# Side-chain requirements of a minibinder for a Caballeronia condensation domain

An arginine projects from a strand of the target, beside a helix that displays leucines between acidic residues. This mixed surface, on a condensation domain-containing protein from an unclassified Caballeronia, was the site addressed by an 80-residue minibinder. All structures and outcomes described here were computed, and none was measured.

Target sequence: MLPLTETQARAVRHAVPASGRRAVFRLPGVPDSERLARALTRVAEQCQALRWRVVDSEDGPRYQVHEYGLNKLEVIDLDVADELGVLSTISMLGDRPLRIDTGAPWAMTLLRGQTASFLVFVCHPGLLDRFSLQPLFRALSQAFSDEPVDARLSLDQQALASADRHSRSR

Starting binder: MKIRVEEYENDGPIIYIDNLDEVAEVEGEEDIVEKVRELKKDFDGDFDPDSEAEVRRKDGKIFIRFESDPNSWIAVEILN

Modelled complex:
Amino acid sequence: MLPLTETQARAVRHAVPASGRRAVFRLPGVPDSERLARALTRVAEQCQALRWRVVDSEDGPRYQVHEYGLNKLEVIDLDVADELGVLSTISMLGDRPLRIDTGAPWAMTLLRGQTASFLVFVCHPGLLDRFSLQPLFRALSQAFSDEPVDARLSLDQQALASADRHSRSR
Amino acid sequence: MKIRVEEYENDGPIIYIDNLDEVAEVEGEEDIVEKVRELKKDFDGDFDPDSEAEVRRKDGKIFIRFESDPNSWIAVEILN
């Protein structure tokens, strides 16, 4: 089990947050959704954070790592030239309840247009902070391109490095 | 009435909502734009509070874009 930062501990006081942490990437073109789904599976297999759940412990809340339990890549077809329609959809995806204790605390959705697309990641704010989202999308890009994926090291190292910088700056 | 205010900043390939993201109170719908202007100014000291607002409605939400910050749409949802 992994310890939580003070910010994470505060965020997980609510098993279902009012709103999820969101990150949205505009993709170049429209990727094959089955290939992207396989890439997401590879990232989740190598990135422990995507398999974390919060459990109660003697010392307060902790992360438990599950072996498997991957959410499927969701796909929504829409007119991505309708900017407000895209933003409205992103807002709706972020408003969906995400349970960090008993369910998967994140979701990944491809908003698929004819010539462009957006990849929307939503997670419980206690799962990942915003600085972890760039390494996540980098790992997904590597997996999609059949490159070596270091998501486990990158995401775990970012979390550890962030905690170490906070501790050392004191 | 309560409103939820979420700012979507289109900064290159990434759209973030970590900027303005708050719940606030207003008397009625006619007060929403000025309330959002206040929140934006409080959040971003460089924001021009005299900037003209573009207002659009979509899917039950109100979207506000200030002329001085054309890369950001601020989504407003009326709660309740």

Each variant was compared with the reference, the best design up to that point. Substitutions always refer to the binder.

## 1. Tyr8Leu

With Tyr8Leu adopted, the target was predicted to be held more weakly. Tyr8, on the first strand, had hydrogen-bonded to target Arg22 while resting against Leu87, Ile90 and Ser91. The variant could not be placed reliably, suggesting that leucine lacked the reach and polar tip to serve both surfaces.

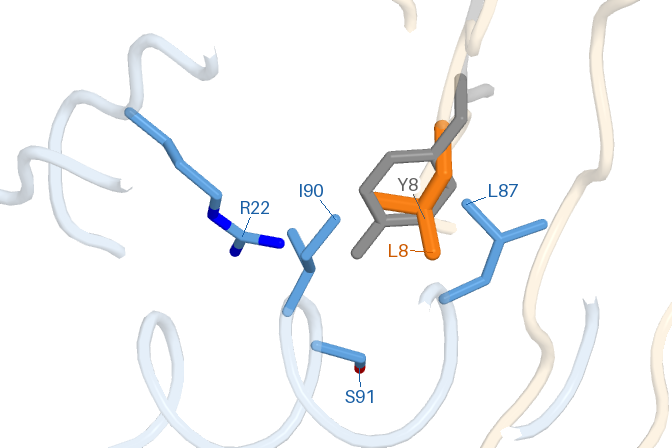
Tyr8Leu with target Arg22, Leu87, Ile90 and Ser91, showing the old side chain in gray, the new in orange and the target's residues in blue. Only one of the repeated predictions is pictured each time, with dashes for its possible hydrogen bonds; some don't hold up in repeat predictions, and the text doesn't count them.

## 2. Lys58Glu

With Lys58Glu, the binder appeared in the prediction to bind less tightly. Lys58, on the third strand, had formed a salt bridge with target Asp82 and lain against Leu84 and Gly85. No dependable complex emerged, plausibly because an attractive charge pair had become repulsive.

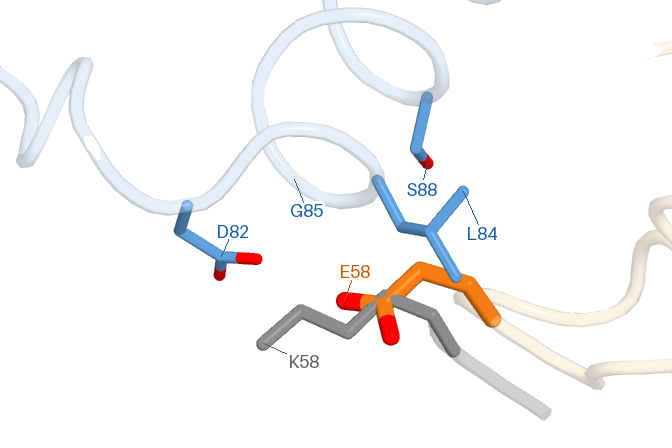
Lys58Glu with target Asp82, Leu84, Gly85 and Ser88.

## 3. Glu6Arg

Predicted binding after Glu6Arg remained comparable. Glu6, on the first strand, had paired with target Arg22 and hydrogen-bonded to Ser91, but sat near the like-charged Asp95. Arginine reversed this arrangement, pairing with Asp95 while approaching Arg22, so the effects may have cancelled. Neither it nor binder Lys61 retained a hydrogen bond to Ser91, and the substitution was not kept.

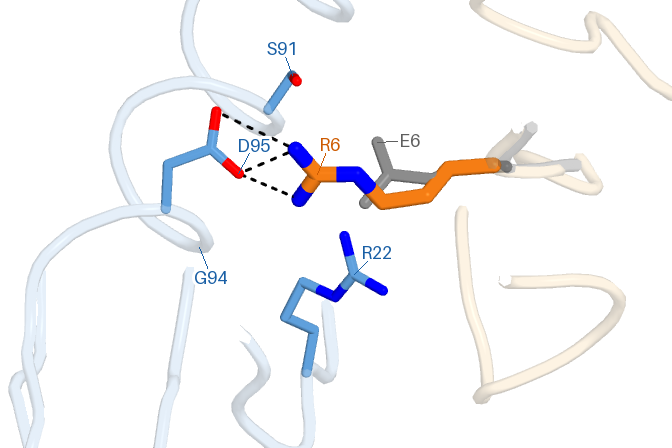
Glu6Arg with target Arg22, Ser91, Gly94 and Asp95.

## 4. Arg4Lys

Introducing Arg4Lys gave a predicted improvement in binding. On the first strand, Arg4 had bridged to target Asp95 and hydrogen-bonded to Ser19, but lay close to the positive Arg22. Lysine kept only the salt bridge, so relief of repulsion probably outweighed the lost hydrogen bond. This variant became the reference.

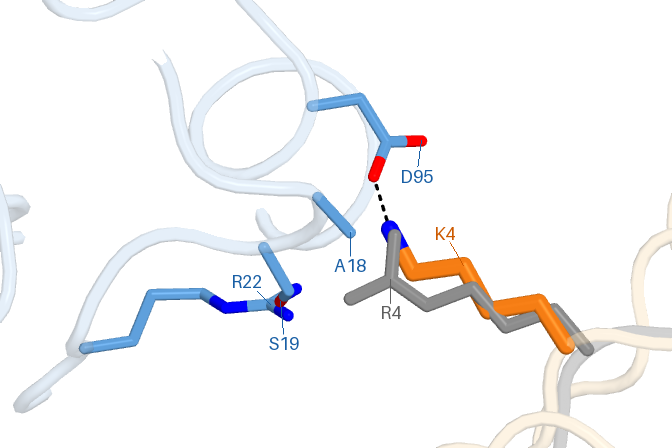
Arg4Lys with target Ala18, Ser19, Arg22 and Asp95.

## 5. Asn10Gln

Once Asn10Gln was introduced, the binder was predicted to be neither tighter nor weaker. The loop residue Asn10 had hydrogen-bonded to target Arg26, whereas glutamine found no lasting partner, and binder Lys58 gained contact with target Gly85. The hydrogen bond seemed dispensable, and the reference stood.

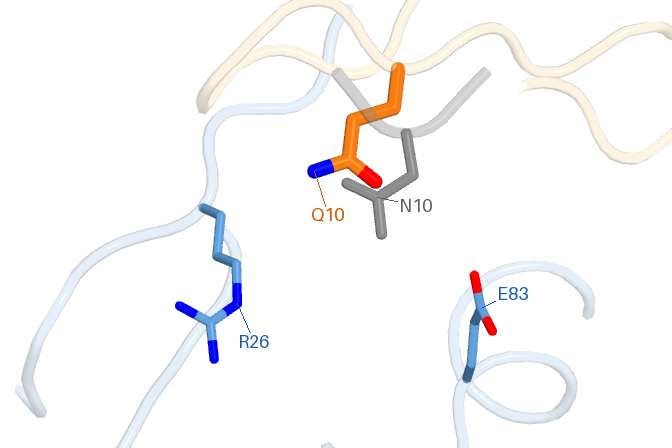
Asn10Gln with target Arg26 and Glu83.

## 6. Asp18Glu, Asp21Thr and Phe63Gln

Once Asp18Glu, Asp21Thr and Phe63Gln were in the sequence, computed affinity was far lower. The loop residue Asp18 had only grazed target Arg21, Arg22 and Arg130, and second-strand Asp21 had brushed Ser19 and Arg22. Phe63, on the fourth strand, had covered target Leu84, Leu87 and Ser88. The variant's position was uncertain. A polar amide would suit those leucines poorly, but this variant could not separate the three effects.

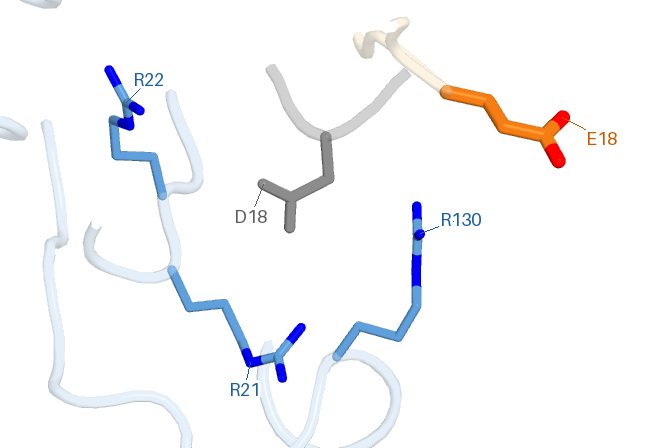
Asp18Glu, with the variant laid onto the earlier design's pose, beside target Arg21, Arg22 and Arg130.

## 7. Arg56Met

Were Arg56Met adopted, the target would be held more weakly, according to the prediction. Both side chains touched target Leu84 from the third strand, so the contacts did not explain the decline. Arginine's charge may have suited the acidic surroundings better.

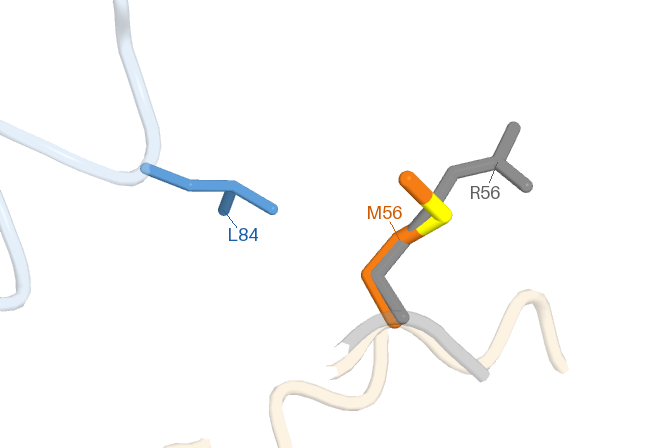
Arg56Met with target Leu84.

## 8. Phe63Met

With Phe63Met, the modelled binder appeared to bind far less tightly. The ring's contacts with target Leu84, Leu87 and Ser88 gave way to an unreliable placement. Since methionine is also nonpolar, the broad, rigid shape of phenylalanine probably mattered. Its loss might likewise have sufficed to explain variant 6.

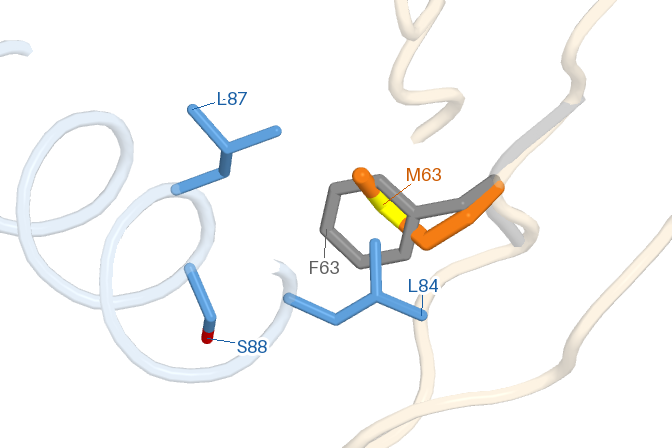
Phe63Met, with the variant laid onto the earlier design's pose, beside target Leu84, Leu87 and Ser88.

## 9. Lys4Tyr

Predicted binding after Lys4Tyr deteriorated. Tyrosine exchanged the salt bridge with target Asp95 for a hydrogen bond to Arg22. A neutral contact was apparently poor compensation for the charge pair that both lysine and arginine had supplied.

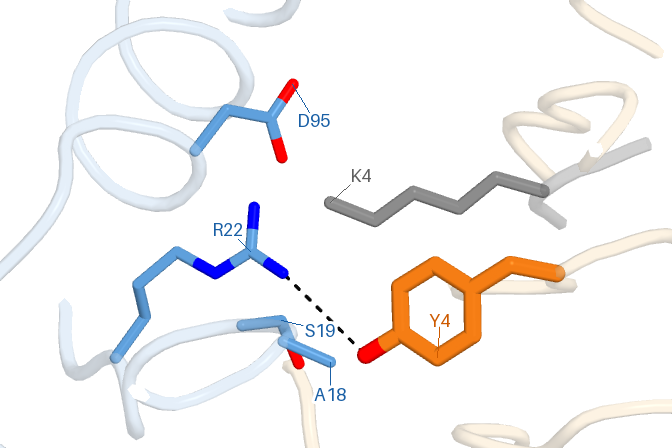
Lys4Tyr with target Ala18, Ser19, Arg22 and Asp95.

## 10. Glu6Gly

Introducing Glu6Gly produced a computed decline in binding. Glycine removed the repulsion from target Asp95, but also the bonds to Arg22 and Ser91, and may have loosened the strand. Together with Glu6Arg, this suggested that the position benefited from a long side chain reaching either charged partner.

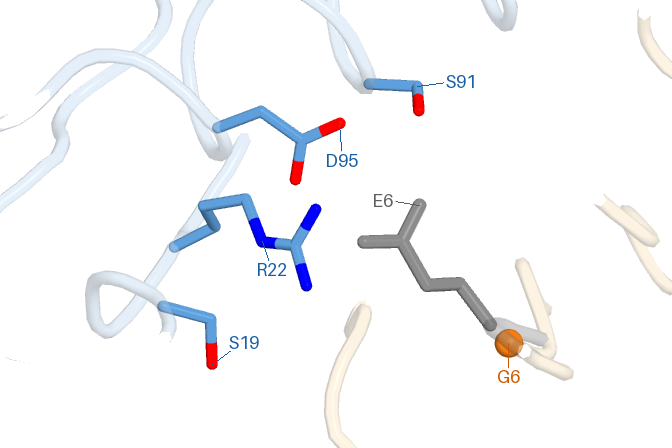
Glu6Gly with target Ser19, Arg22, Ser91 and Asp95.

## 11. Lys4Pro

Once Lys4Pro was introduced, the design became a much weaker binder in the prediction. No trustworthy complex was obtained. Proline could not bridge to target Asp95 and, lacking a backbone amide hydrogen, may also have disrupted the first strand, which would explain a larger loss than with tyrosine.

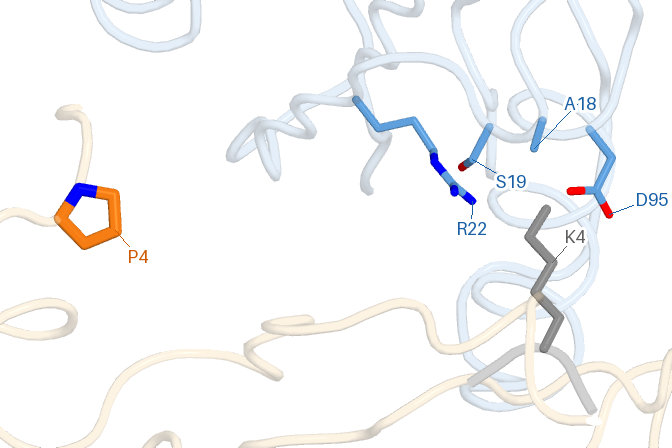
Lys4Pro, with the variant laid onto the earlier design's pose, beside target Ala18, Ser19, Arg22 and Asp95.

## 12. Lys58Leu

Once Lys58Leu was in the sequence, predicted affinity was much lower. Leucine still touched target Leu84 and reached Ser88, but the salt bridge with Asp82 disappeared, and binder Asp59 no longer nestled against Ser88. As with glutamate, the missing positive charge was a likely cause, although the contacts did not explain why leucine fared worse.

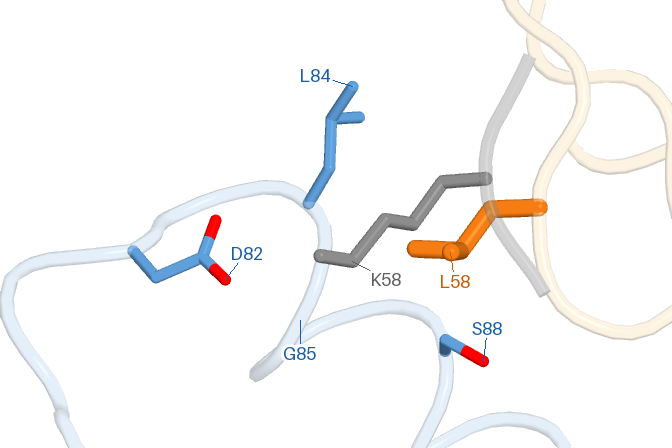
Lys58Leu with target Asp82, Leu84, Gly85 and Ser88.

## 13. Glu6Asp, Lys58Met and Asp59Lys

With Glu6Asp, Lys58Met and Asp59Lys adopted, the target was expected to be held far more weakly. These substitutions shortened the partner of target Arg22 and Ser91, removed the charge facing Asp82, and replaced the loop residue hydrogen-bonded to Ser88. The variant had no reliable placement. The decline agreed with earlier results at position 58 but could not be assigned to any one substitution.

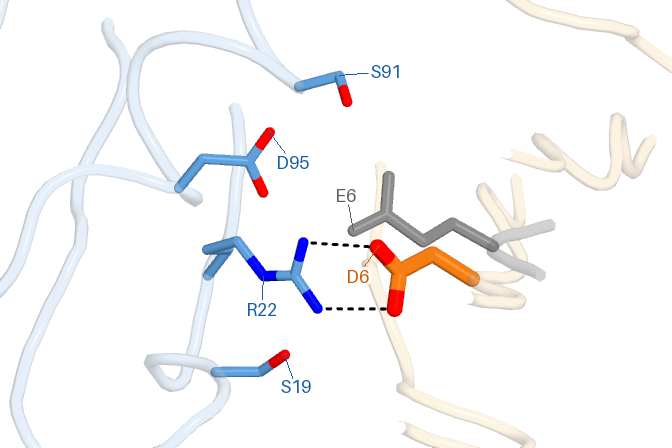
Glu6Asp with target Ser19, Arg22, Ser91 and Asp95.

## 14. Asp69Glu

With Asp69Glu, the binder appeared to bind about as tightly in the model. Neither acid engaged the target steadily from this loop. Elsewhere, binder Lys58 gained contact with target Gly85 and Lys61 lost its hydrogen bond to Ser91, without evident net effect. The reference was retained.

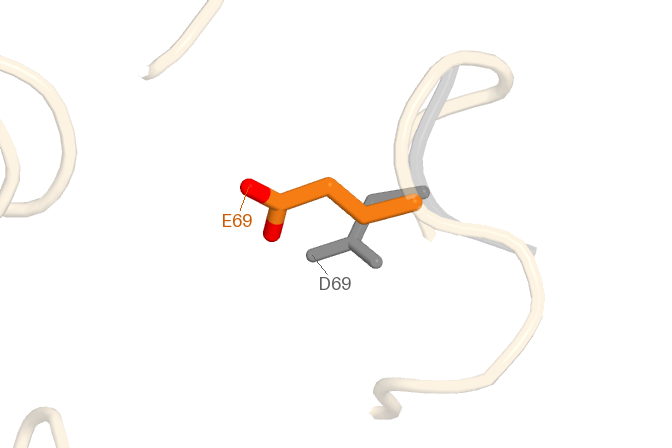
Asp69Glu, with no target residue close enough to be drawn.

## 15. Pro13Asp

Computed binding after Pro13Asp improved. Both loop residues made a backbone-to-backbone hydrogen bond with target Arg26. Binder Ile15 gained contact with target Leu87, while hydrogen bonds from Glu6 to Ser91 and from Asn10 to Arg26 were lost. A more flexible loop, or a negative charge near Arg26, may have helped, although no salt bridge was seen. This variant became the reference.

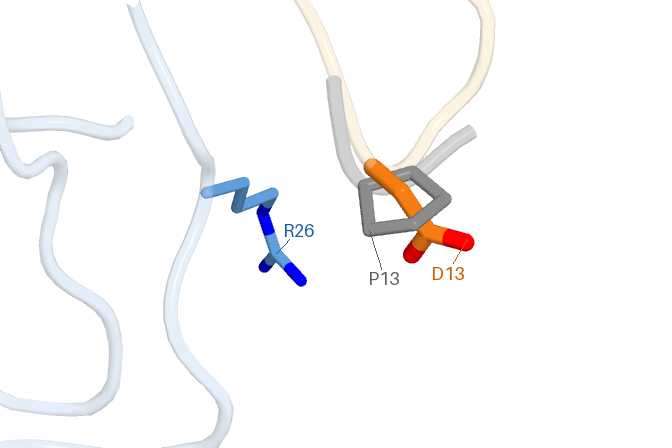
Pro13Asp with target Arg26.

## 16. Asp13Trp

Introducing Asp13Trp brought a predicted decline in binding. Tryptophan preserved the backbone bond to target Arg26 and added contact with Pro28. That extra surface did not compensate, perhaps because a small, acidic side chain better suited the neighbourhood of the arginine.

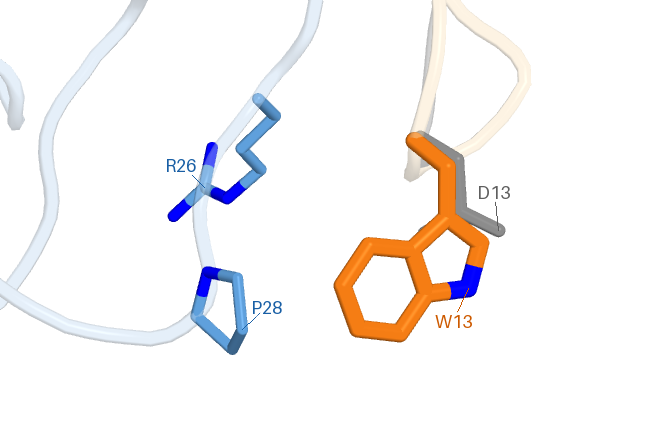
Asp13Trp with target Arg26 and Pro28.

## 17. Asn10Ser, Ile14Arg and Ile17Thr

Once Asn10Ser, Ile14Arg and Ile17Thr were introduced, the design became a tighter binder in the prediction. Among these loop positions, Ser10 had no steady partner, like the asparagine it replaced, and Arg14 lay against target Phe25 as isoleucine had. Thr17 kept its contact with target Arg22 and added a hydrogen bond to that residue's backbone, while binder Glu6 regained its bond to Ser91. Threonine's hydroxyl offered a plausible explanation, but no substitution was tested alone. All three entered the reference.

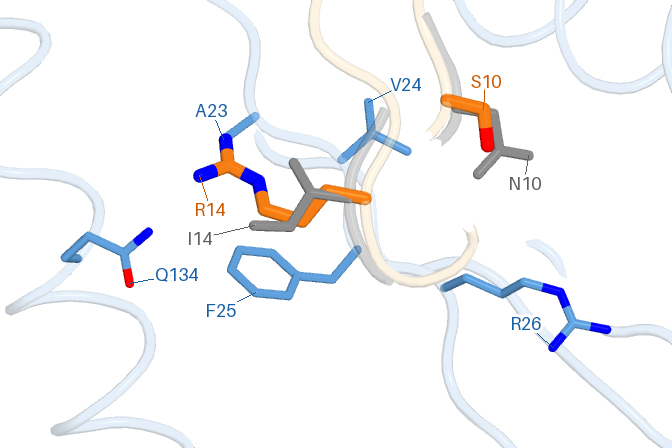
Ile14Arg and Asn10Ser with target Ala23, Val24, Phe25, Arg26 and Gln134.

## 18. Lys61Arg

Once Lys61Arg was in the sequence, predicted affinity was essentially unchanged. On the fourth strand, arginine kept the hydrogen bond to target Ser91, leaned against Ser88 and Ser91, and bridged to Asp95. These additions brought no clear gain, possibly because binder Lys4 already paired with Asp95. The substitution was not kept.

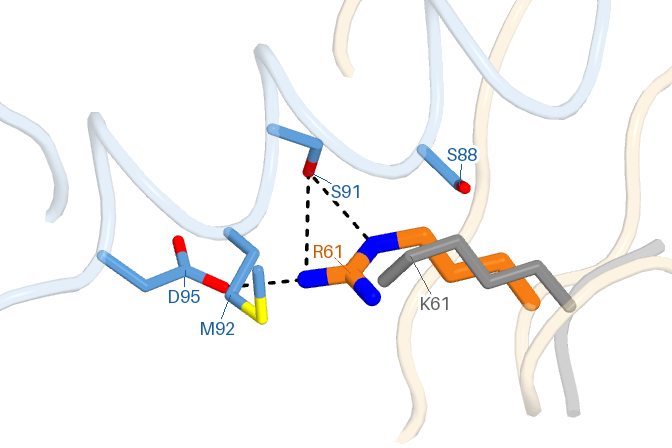
Lys61Arg with target Ser88, Ser91, Met92 and Asp95.

## The final design and the requirements of the site

The best design, variant 17, carried Arg4Lys, Asn10Ser, Pro13Asp, Ile14Arg and Ile17Thr. It was predicted to bind far better than the starting design, with a confidently modelled interface.

Final binder: MKIKVEEYESDGDRIYTDNLDEVAEVEGEEDIVEKVRELKKDFDGDFDPDSEAEVRRKDGKIFIRFESDPNSWIAVEILN

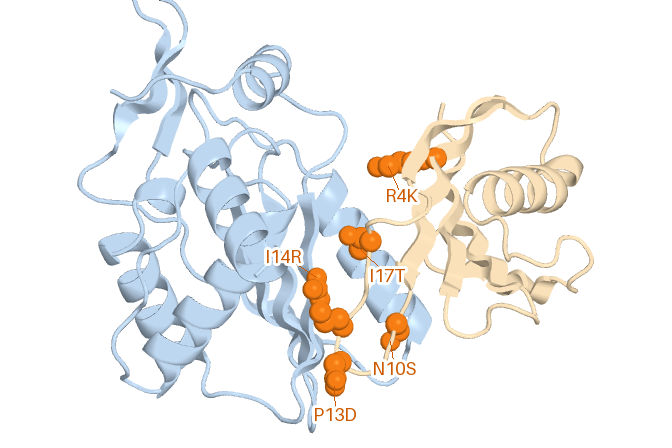
The final complex, with the target in pale blue, the binder in pale orange and side chains differing from the start as orange spheres.

The predictions favored aromatic side chains against the target's helix: Phe63 over Leu84 and Leu87, and Tyr8 between Leu87, Ile90 and Arg22. Binder Trp73 and Ile15 also covered this nonpolar surface but were never varied. Around it, they favored Lys58 opposite target Asp82, Lys4 opposite Asp95, arginine over methionine at 56, and a long charged residue at 6.

Along the target's strand, the favored loop made hydrogen bonds to the backbone of Arg26, Val24 and Arg22 through binder Asp13, Ile15 and Thr17, the last supported only in combination. Positions 10, 61 and 69 tolerated conservative substitutions.

The predictions argued against aliphatic replacements for the rings at 8 and 63, loss of positive charge at 4, 56 or 58, glycine at 6, proline at 4 and tryptophan at 13. Additional contacts alone did not reliably improve predicted binding; side chains matched to the local charge and shape of the target generally fared best.